Mutating a nanobody against a GIY-YIG nuclease family protein

The target was a GIY-YIG nuclease family protein from unclassified Betaproteobacteria, or possibly one domain of it.

Target sequence: MLRGIVTARSLMSITSASIPFTESLIANAPQAPGVFALWAGGGIVYYGRAMTIRIALDEQLRARMLSGERVSGCSWEVAADPEQRQRELMFGYLAAHQRMPLWNDPQRLPTC

Starting nanobody, numbered sequentially along the chain: EVQLVESGGGLVQAGGSLRLSCVASGIDLGDSLVAWYRQPPGNERDWVATIFDDRTVYADSVKGRFTVSRDNAKNTLYLQMNSLEPEDTATYYCWDFDGPIWGQGTLVTVSS

Co-folded model of the target and the binder:
């Protein structure tokens, strides 16, 4: 099925649309476990996992305000096993792009 | 504590074959997203291949020549490298997404 190519359906569940990454809009994010994506430059730059999606997005918003890194949007997906779902998304991204998302790349260290 | 230990590197002639091993302790590779990276001399690490849930994905530069496999009983990841080219010369690293944790690397030199 996924023989080195991520199907559009798998990516489109969390990549089909994003909302602006603002405090007021992420306040509606689920208080549930799952995964989220951060978007920049028209594409996904980070996949994260969370026990509570809303809390994780609030933390990401604060972190990006401090770092100055620009995030154009976010998206999320409720998932009972966030770690497993994040691995699936990461695998799909690798299959499609031949690299990790920019901010998941182990060779790209966060700046303080 | 999680550790990854690579082995099997060495000097090989162009067109030859080599099998690398990555033995894990402290994690179950069967549940992990695990990848091979390689670092050519004087360059950054490049993604080579990933295995997750018995699915594999390969960088275009190695597709058809390299095969990743896993032996869950030995908690070991393998990289079978065939039709080696001088451009495959690099230190090869095993990497676990969840740590994240790198192994120490094993050097592969492909002579022309």
């Amino acid at each position: 099925m996924l023989r080195g190519i991520v199907t559009a359906r798998s990516l489109m569940s969390i990549t089909s649309a994003s909302i602006p990454f603002t405090e007021s809009l992420i306040a509606n994010a689920p208080q549930a476990p799952g995964v989220f994506a951060l978007w920049a430059g028209g594409g996904i730059v980070y996949y994260g996992r969370a026990m509570t999606i809303r809390i994780a997005l609030d933390e990401q918003l604060r972190a990006r305000m401090l770092s100055g890194e620009r995030v154009s949007g976010c998206s999320w997906e409720v998932a009972a096993d966030p770690e497993q779902r994040q691995r699936e998304l990461m695998f799909g991204y690798l299959a499609a792009h031949q690299r990790m998302p920019l901010w998941n790349d182990p060779q790209r260290l966060p700046t303080c | 504590e999680v550790q990854l230990v690579e082995s099997g590197g060495g000097l090989v002639q162009a067109g030859g074959s080599l099998r690398l091993s990555c033995v894990a302790s402290g994690i179950d590779l069967g549940d992990s997203l695990v990848a091979w990276y390689r670092q050519p001399p004087g360059n950054e690490r490049d993604w080579v291949a990933t295995i997750f849930d018995d699915r594999t994905v390969y960088a275009d530069s190695v597709k058809g020549r390299f095969t990743v496999s896993r032996d869950n009983a030995k908690n070991t990841l393998y990289l079978q490298m065939n039709s080696l080219e001088p451009e495959d010369t690099a230190t090869y690293y095993c990497w676990d997404f969840d740590g994240p944790i790198w192994g120490q690397g094993t050097l592969v030199t492909v002579s022309s």

All structures and changes in binding described here were computed by a model, and none was measured.

Round 1 made A59L in the nanobody's CDR2, where the alanine only grazed target Q98. Predicted binding after A59L was about the same as for the starting design, which remained the running best. The leucine also just brushed Q98. Binder D60 engaged that glutamine more closely while binder Y58 lost its backbone hydrogen bond to it, so the nearby changes may have cancelled out.

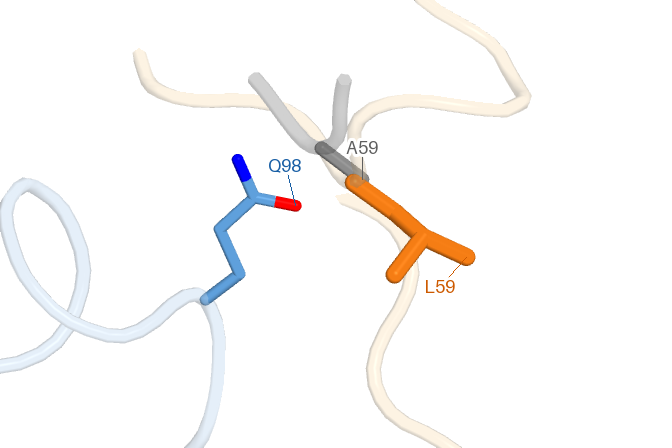
A59L beside target Q98, with the old side chain in gray, the new one in orange and the target in blue. The close-ups each come from a single predicted structure, whose polar contacts are dashed; only those that persist from model to model count as bonds in the text.

Round 2 tried F52R+W95S. Binder F52 lay against target Q84, R87, E88 and F91, and binder W95, in CDR3, rested on target M100 and P106. Given this pair, the model expected diminished binding, and it was dropped. R52 kept the F91 contact, hydrogen-bonded to Q84 and formed a salt bridge with E88, while S95 made no lasting contact. The new polar bonds apparently could not make up for the lost packing, though this round did not separate the two mutations.

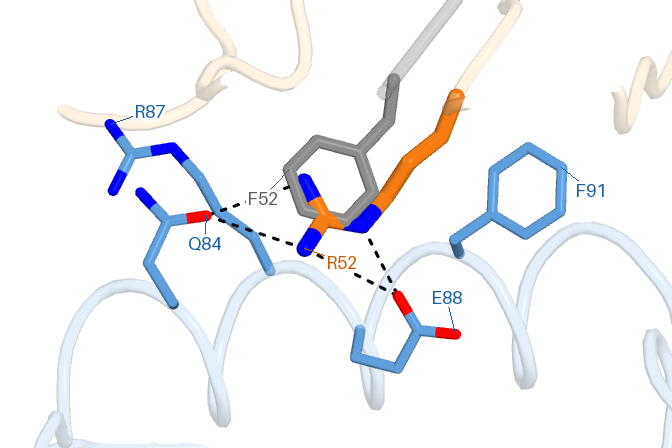
F52R with target Q84, R87, E88 and F91.

Round 3 made V57Y in CDR2, where the valine sat against a hydrophobic patch of target helix formed by F91, L94 and A95. As modeled, the mutation appeared to impair binding severely, and it was discarded. The tyrosine touched the same patch and added a hydrogen bond to the A95 backbone. However, binder Y58 and D60 lost their backbone hydrogen bonds to target Q98, and binder F97 left target M100. The larger ring probably kept the neighboring surfaces from seating properly.

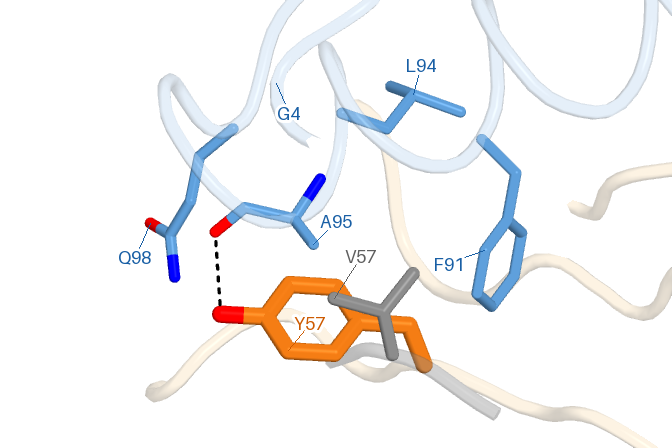
V57Y with target F91, L94, A95 and Q98.

Round 4 combined V57R+F97Y, replacing the same valine and a CDR3 phenylalanine that touched target Q86, R87, M90 and M100. Computed binding after V57R+F97Y was weaker, so neither was kept. R57 reached target F91 and A95 but not L94, and Y97 gained a hydrogen bond to Q86 while losing R87 and M100. A long, charged residue may suit the hydrophobic patch poorly, but either mutation could have caused the decline.

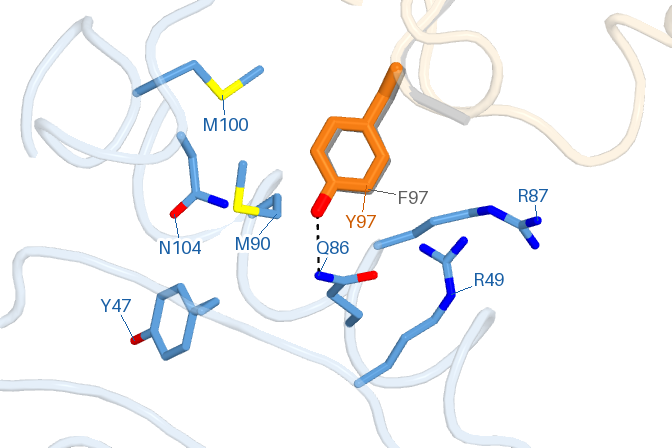
F97Y among target residues including Q86, R87, M90 and M100.

Round 5 made W95G, removing the side chain that lay on target M100 and P106. The model expected diminished binding, and the tryptophan stayed. Glycine had no steady contact with the target, and the bonds from binder Y58 to target Q98 and from binder D98 to target R87 were also lost. An empty space or a more flexible backbone at the base of CDR3 may have loosened the interface.

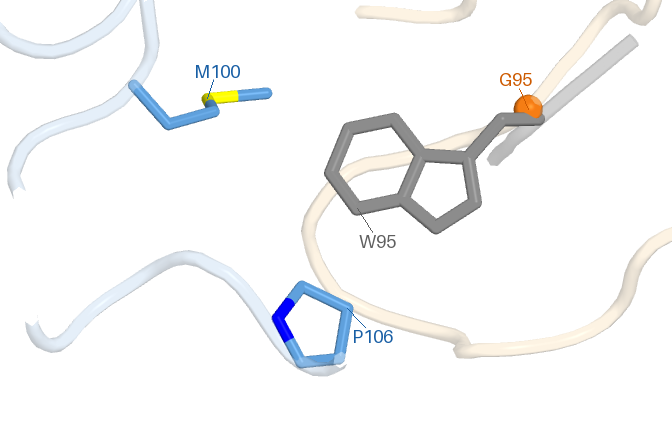
W95G with target M100 and P106.

Round 6 tried W95K, again replacing the ring next to target M100 and P106. In the model this appeared to leave binding largely unaffected, and the running best did not change. The lysine only skimmed P106, while binder Y37 gained contact with target Q107. Set beside the glycine and serine variants, this suggested that a long side chain could fill the position adequately without being aromatic.

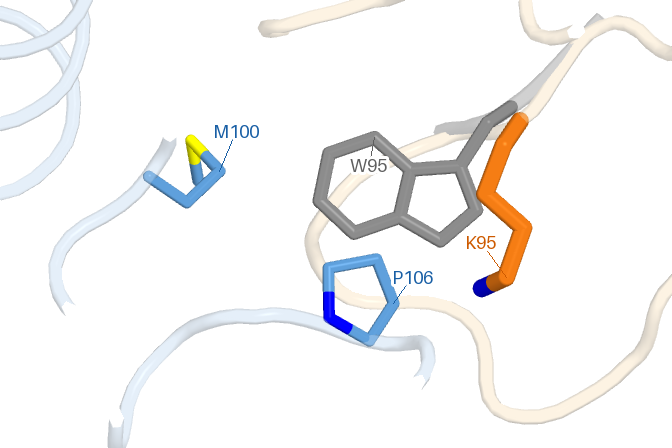
W95K with target M100 and P106.

Round 7 paired L33V+D98L. Binder L33, in CDR1, nestled against target R87, M90 and F91, and binder D98 formed a salt bridge with R87. Predicted binding after the pair was weaker, and it was set aside. The nanobody shifted on the target, V33 no longer reached M90, and L98 lay against target E83, Q86 and R87. Binder F52 also lost target R87, and binder V57 lost target L94. Shortening residue 33 may have removed a support for the original orientation.

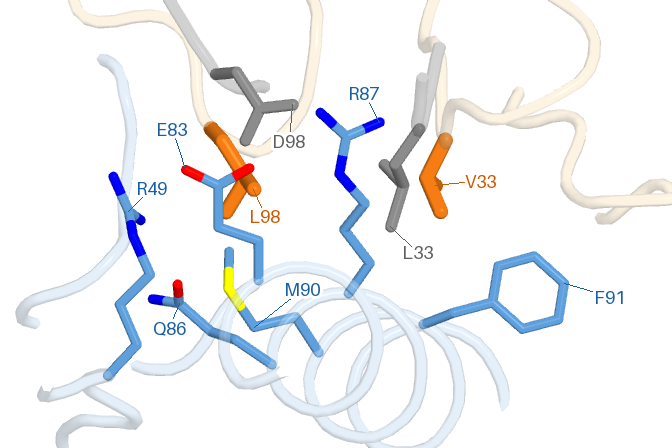
L33V+D98L with target R49, E83, Q86, R87, M90 and F91.

Round 8 made D98L alone, replacing the aspartate paired with target R87. Given D98L, the model expected essentially unaltered binding, and it was not carried forward. The leucine touched target R49, E83, Q86 and R87, which may have compensated for the missing salt bridge. This pointed to L33V, alone or through its combination with D98L, as the source of the loss in round 7.

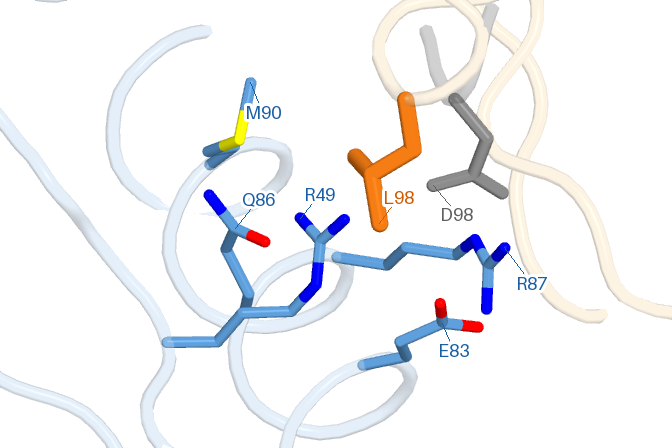
D98L with target R49, E83, Q86, R87 and M90.

Round 9 tried R55L+Y58T in CDR2. Binder R55 leaned on target F91, and the backbone of binder Y58 hydrogen-bonded to target Q98. The modeled pair appeared to leave binding about where it was, so the starting design stood. L55 kept the F91 contact and added target T7, whereas T58 had only a glancing contact with Q98. The arginine's nonpolar stem probably mattered more than its charge, and the hydrogen bond from position 58 seemed dispensable, as in round 1.

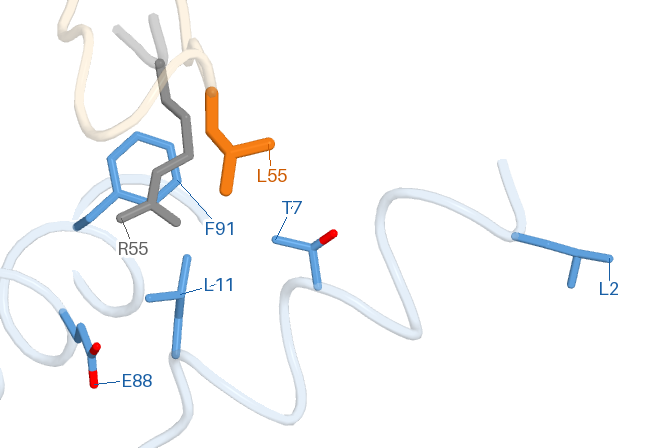
R55L among target residues including T7, E88 and F91.

Round 10 made R55M+D98E, changing the arginine beside target F91 and the aspartate bridged to target R87. Computed binding after these mutations was about the same, and neither was adopted. M55 still met F91. The longer E98 formed salt bridges with target R49 and R87 but also came close to the negative charge of target E83, so repulsion may have offset the added attraction.

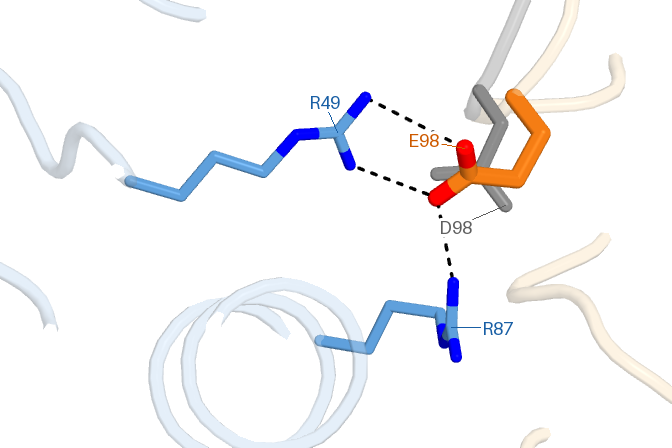
D98E with target R49 and R87.

Round 11 introduced S32H+V34L in CDR1, where neither original residue had a steady contact with the target. Given S32H+V34L, the model expected improved binding, and this design became the running best. H32 only grazed target R87 and L34 made no lasting contact, while binder W95 lost target M100 and binder F97 lost target Q86. The contacts did not explain the gain. The mutations may have adjusted the loop on either side of binder L33, but neither was tested alone.

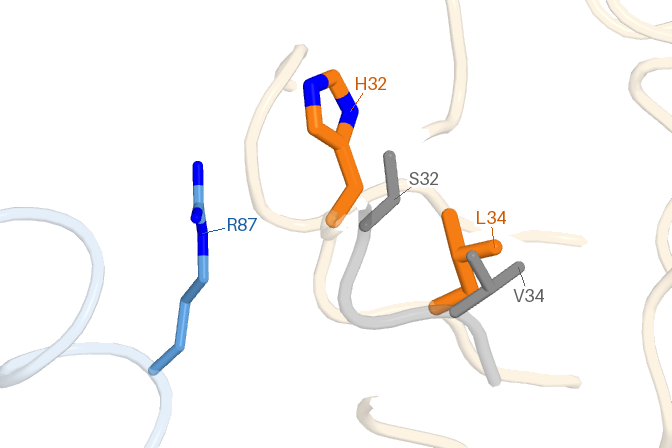
S32H+V34L with target R87.

Round 12 added T56F to the new running best, at a CDR2 threonine that had only slight contact with target F91. As modeled, it appeared to have little effect on binding and was not retained. The phenylalanine likewise just brushed F91, so the added hydrophobic surface probably went unused.

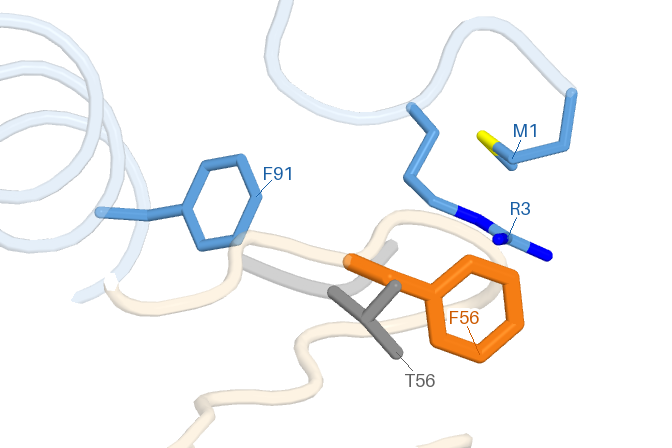
T56F with target M1, R3 and F91.

Round 13 made F52L, replacing the ring that lay against target Q84, R87, E88 and F91. Predicted binding after F52L was stronger, and it joined S32H+V34L in the running best. The leucine kept R87, E88 and F91, gave up Q84 and gained no new partner. A smaller hydrophobic side chain may simply have fitted this stretch of helix more comfortably, while preserving packing that the arginine of round 2 had lost.

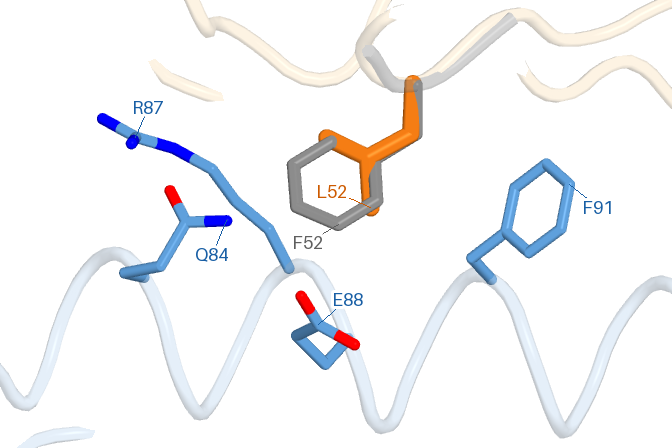
F52L with target Q84, R87, E88 and F91.

Round 14 tried P100G, at a CDR3 proline with no consistent target contact. The model expected essentially unaltered binding, and the proline stayed. Glycine did not engage the target either, which suggested that the interface depended little on the stiffness of the loop at this point.

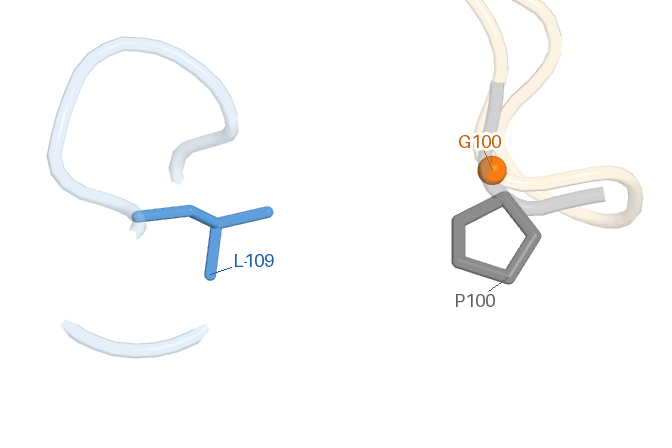
P100G with target L109.

Round 15 made D31L in CDR1. In the running best, binder D31 held target R87 through both a backbone hydrogen bond and a salt bridge. The modeled mutation appeared to leave binding much as it was, and it was not kept. Leucine preserved the backbone bond but could not form the salt bridge, implying that this charge pair contributed little overall.

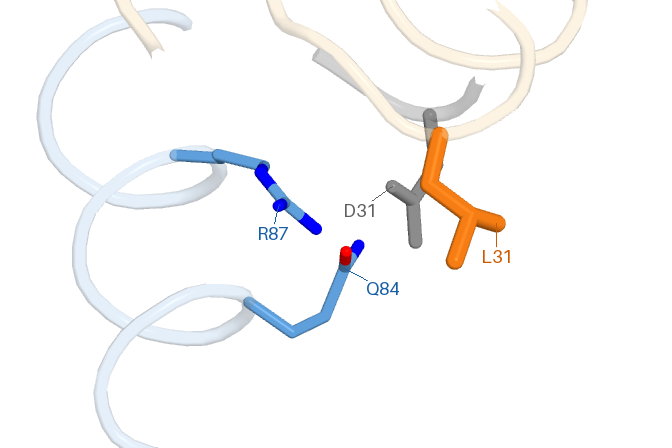
D31L with target Q84 and R87.

Round 16 combined D31Y+A59L, replacing the aspartate bonded to target R87 and the alanine at the edge of target Q98. Predicted binding after the pair was about the same, leaving the running best in place. Y31 lost the bonds to R87 and only skimmed it. L59 stayed marginal to Q98, while binder D60 again engaged that glutamine more closely. Both positions seemed tolerant, although opposing effects could not be excluded.

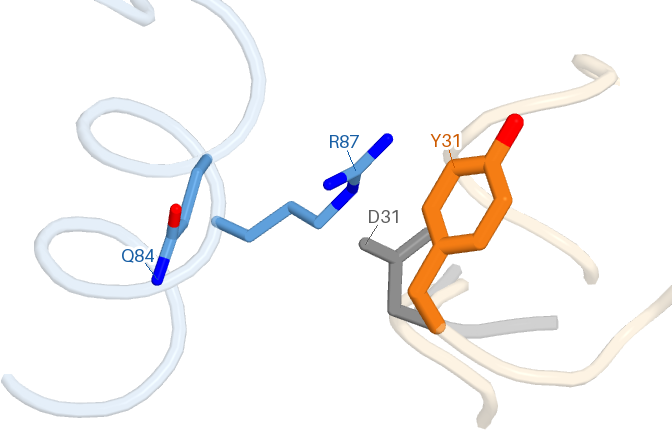
D31Y with target Q84 and R87.

The best design overall was S32H+V34L+F52L. It was predicted to bind better than the starting nanobody, and its interface was modeled with confidence.

Final sequence: EVQLVESGGGLVQAGGSLRLSCVASGIDLGDHLLAWYRQPPGNERDWVATILDDRTVYADSVKGRFTVSRDNAKNTLYLQMNSLEPEDTATYYCWDFDGPIWGQGTLVTVSS

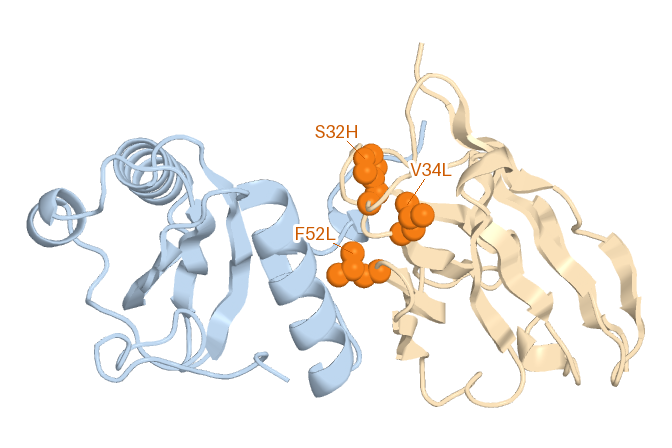
The final complex, with the target in pale blue, the binder in pale orange and the side chains that differ from the start as orange spheres.

Taken together, the predictions favored a binder that covered the target's helical face from R87 to A95 with closely fitting hydrophobic side chains. Binder L33, T50, L52, R55 and V57 gathered around target F91, with binder W47 against target L94 and Q98. Leucine was preferred to phenylalanine at 52, and the results supported keeping leucine at 33 and a compact valine at 57. H32 and L34 were favored as a pair, despite having almost no direct contact.

Further along the target, binder F97 met M100, binder Y37, W95 and W102 surrounded P106, and binder R45 held Q107. Position 95 appeared to need a substantial side chain, either tryptophan or lysine. The salt bridges from binder 31 and 98 to target R87 could each be given up, and the substitutions tried at binder 55, 56, 58, 59 and 100 brought no clear change. The predictions argued most strongly against tyrosine at 57, and also against glycine at 95. Valine at 33, arginine at 52 or 57, serine at 95 and tyrosine at 97 were suspect, but appeared only in double mutants. Extra hydrogen bonds and salt bridges did not rescue predicted binding when the surrounding fit was disturbed.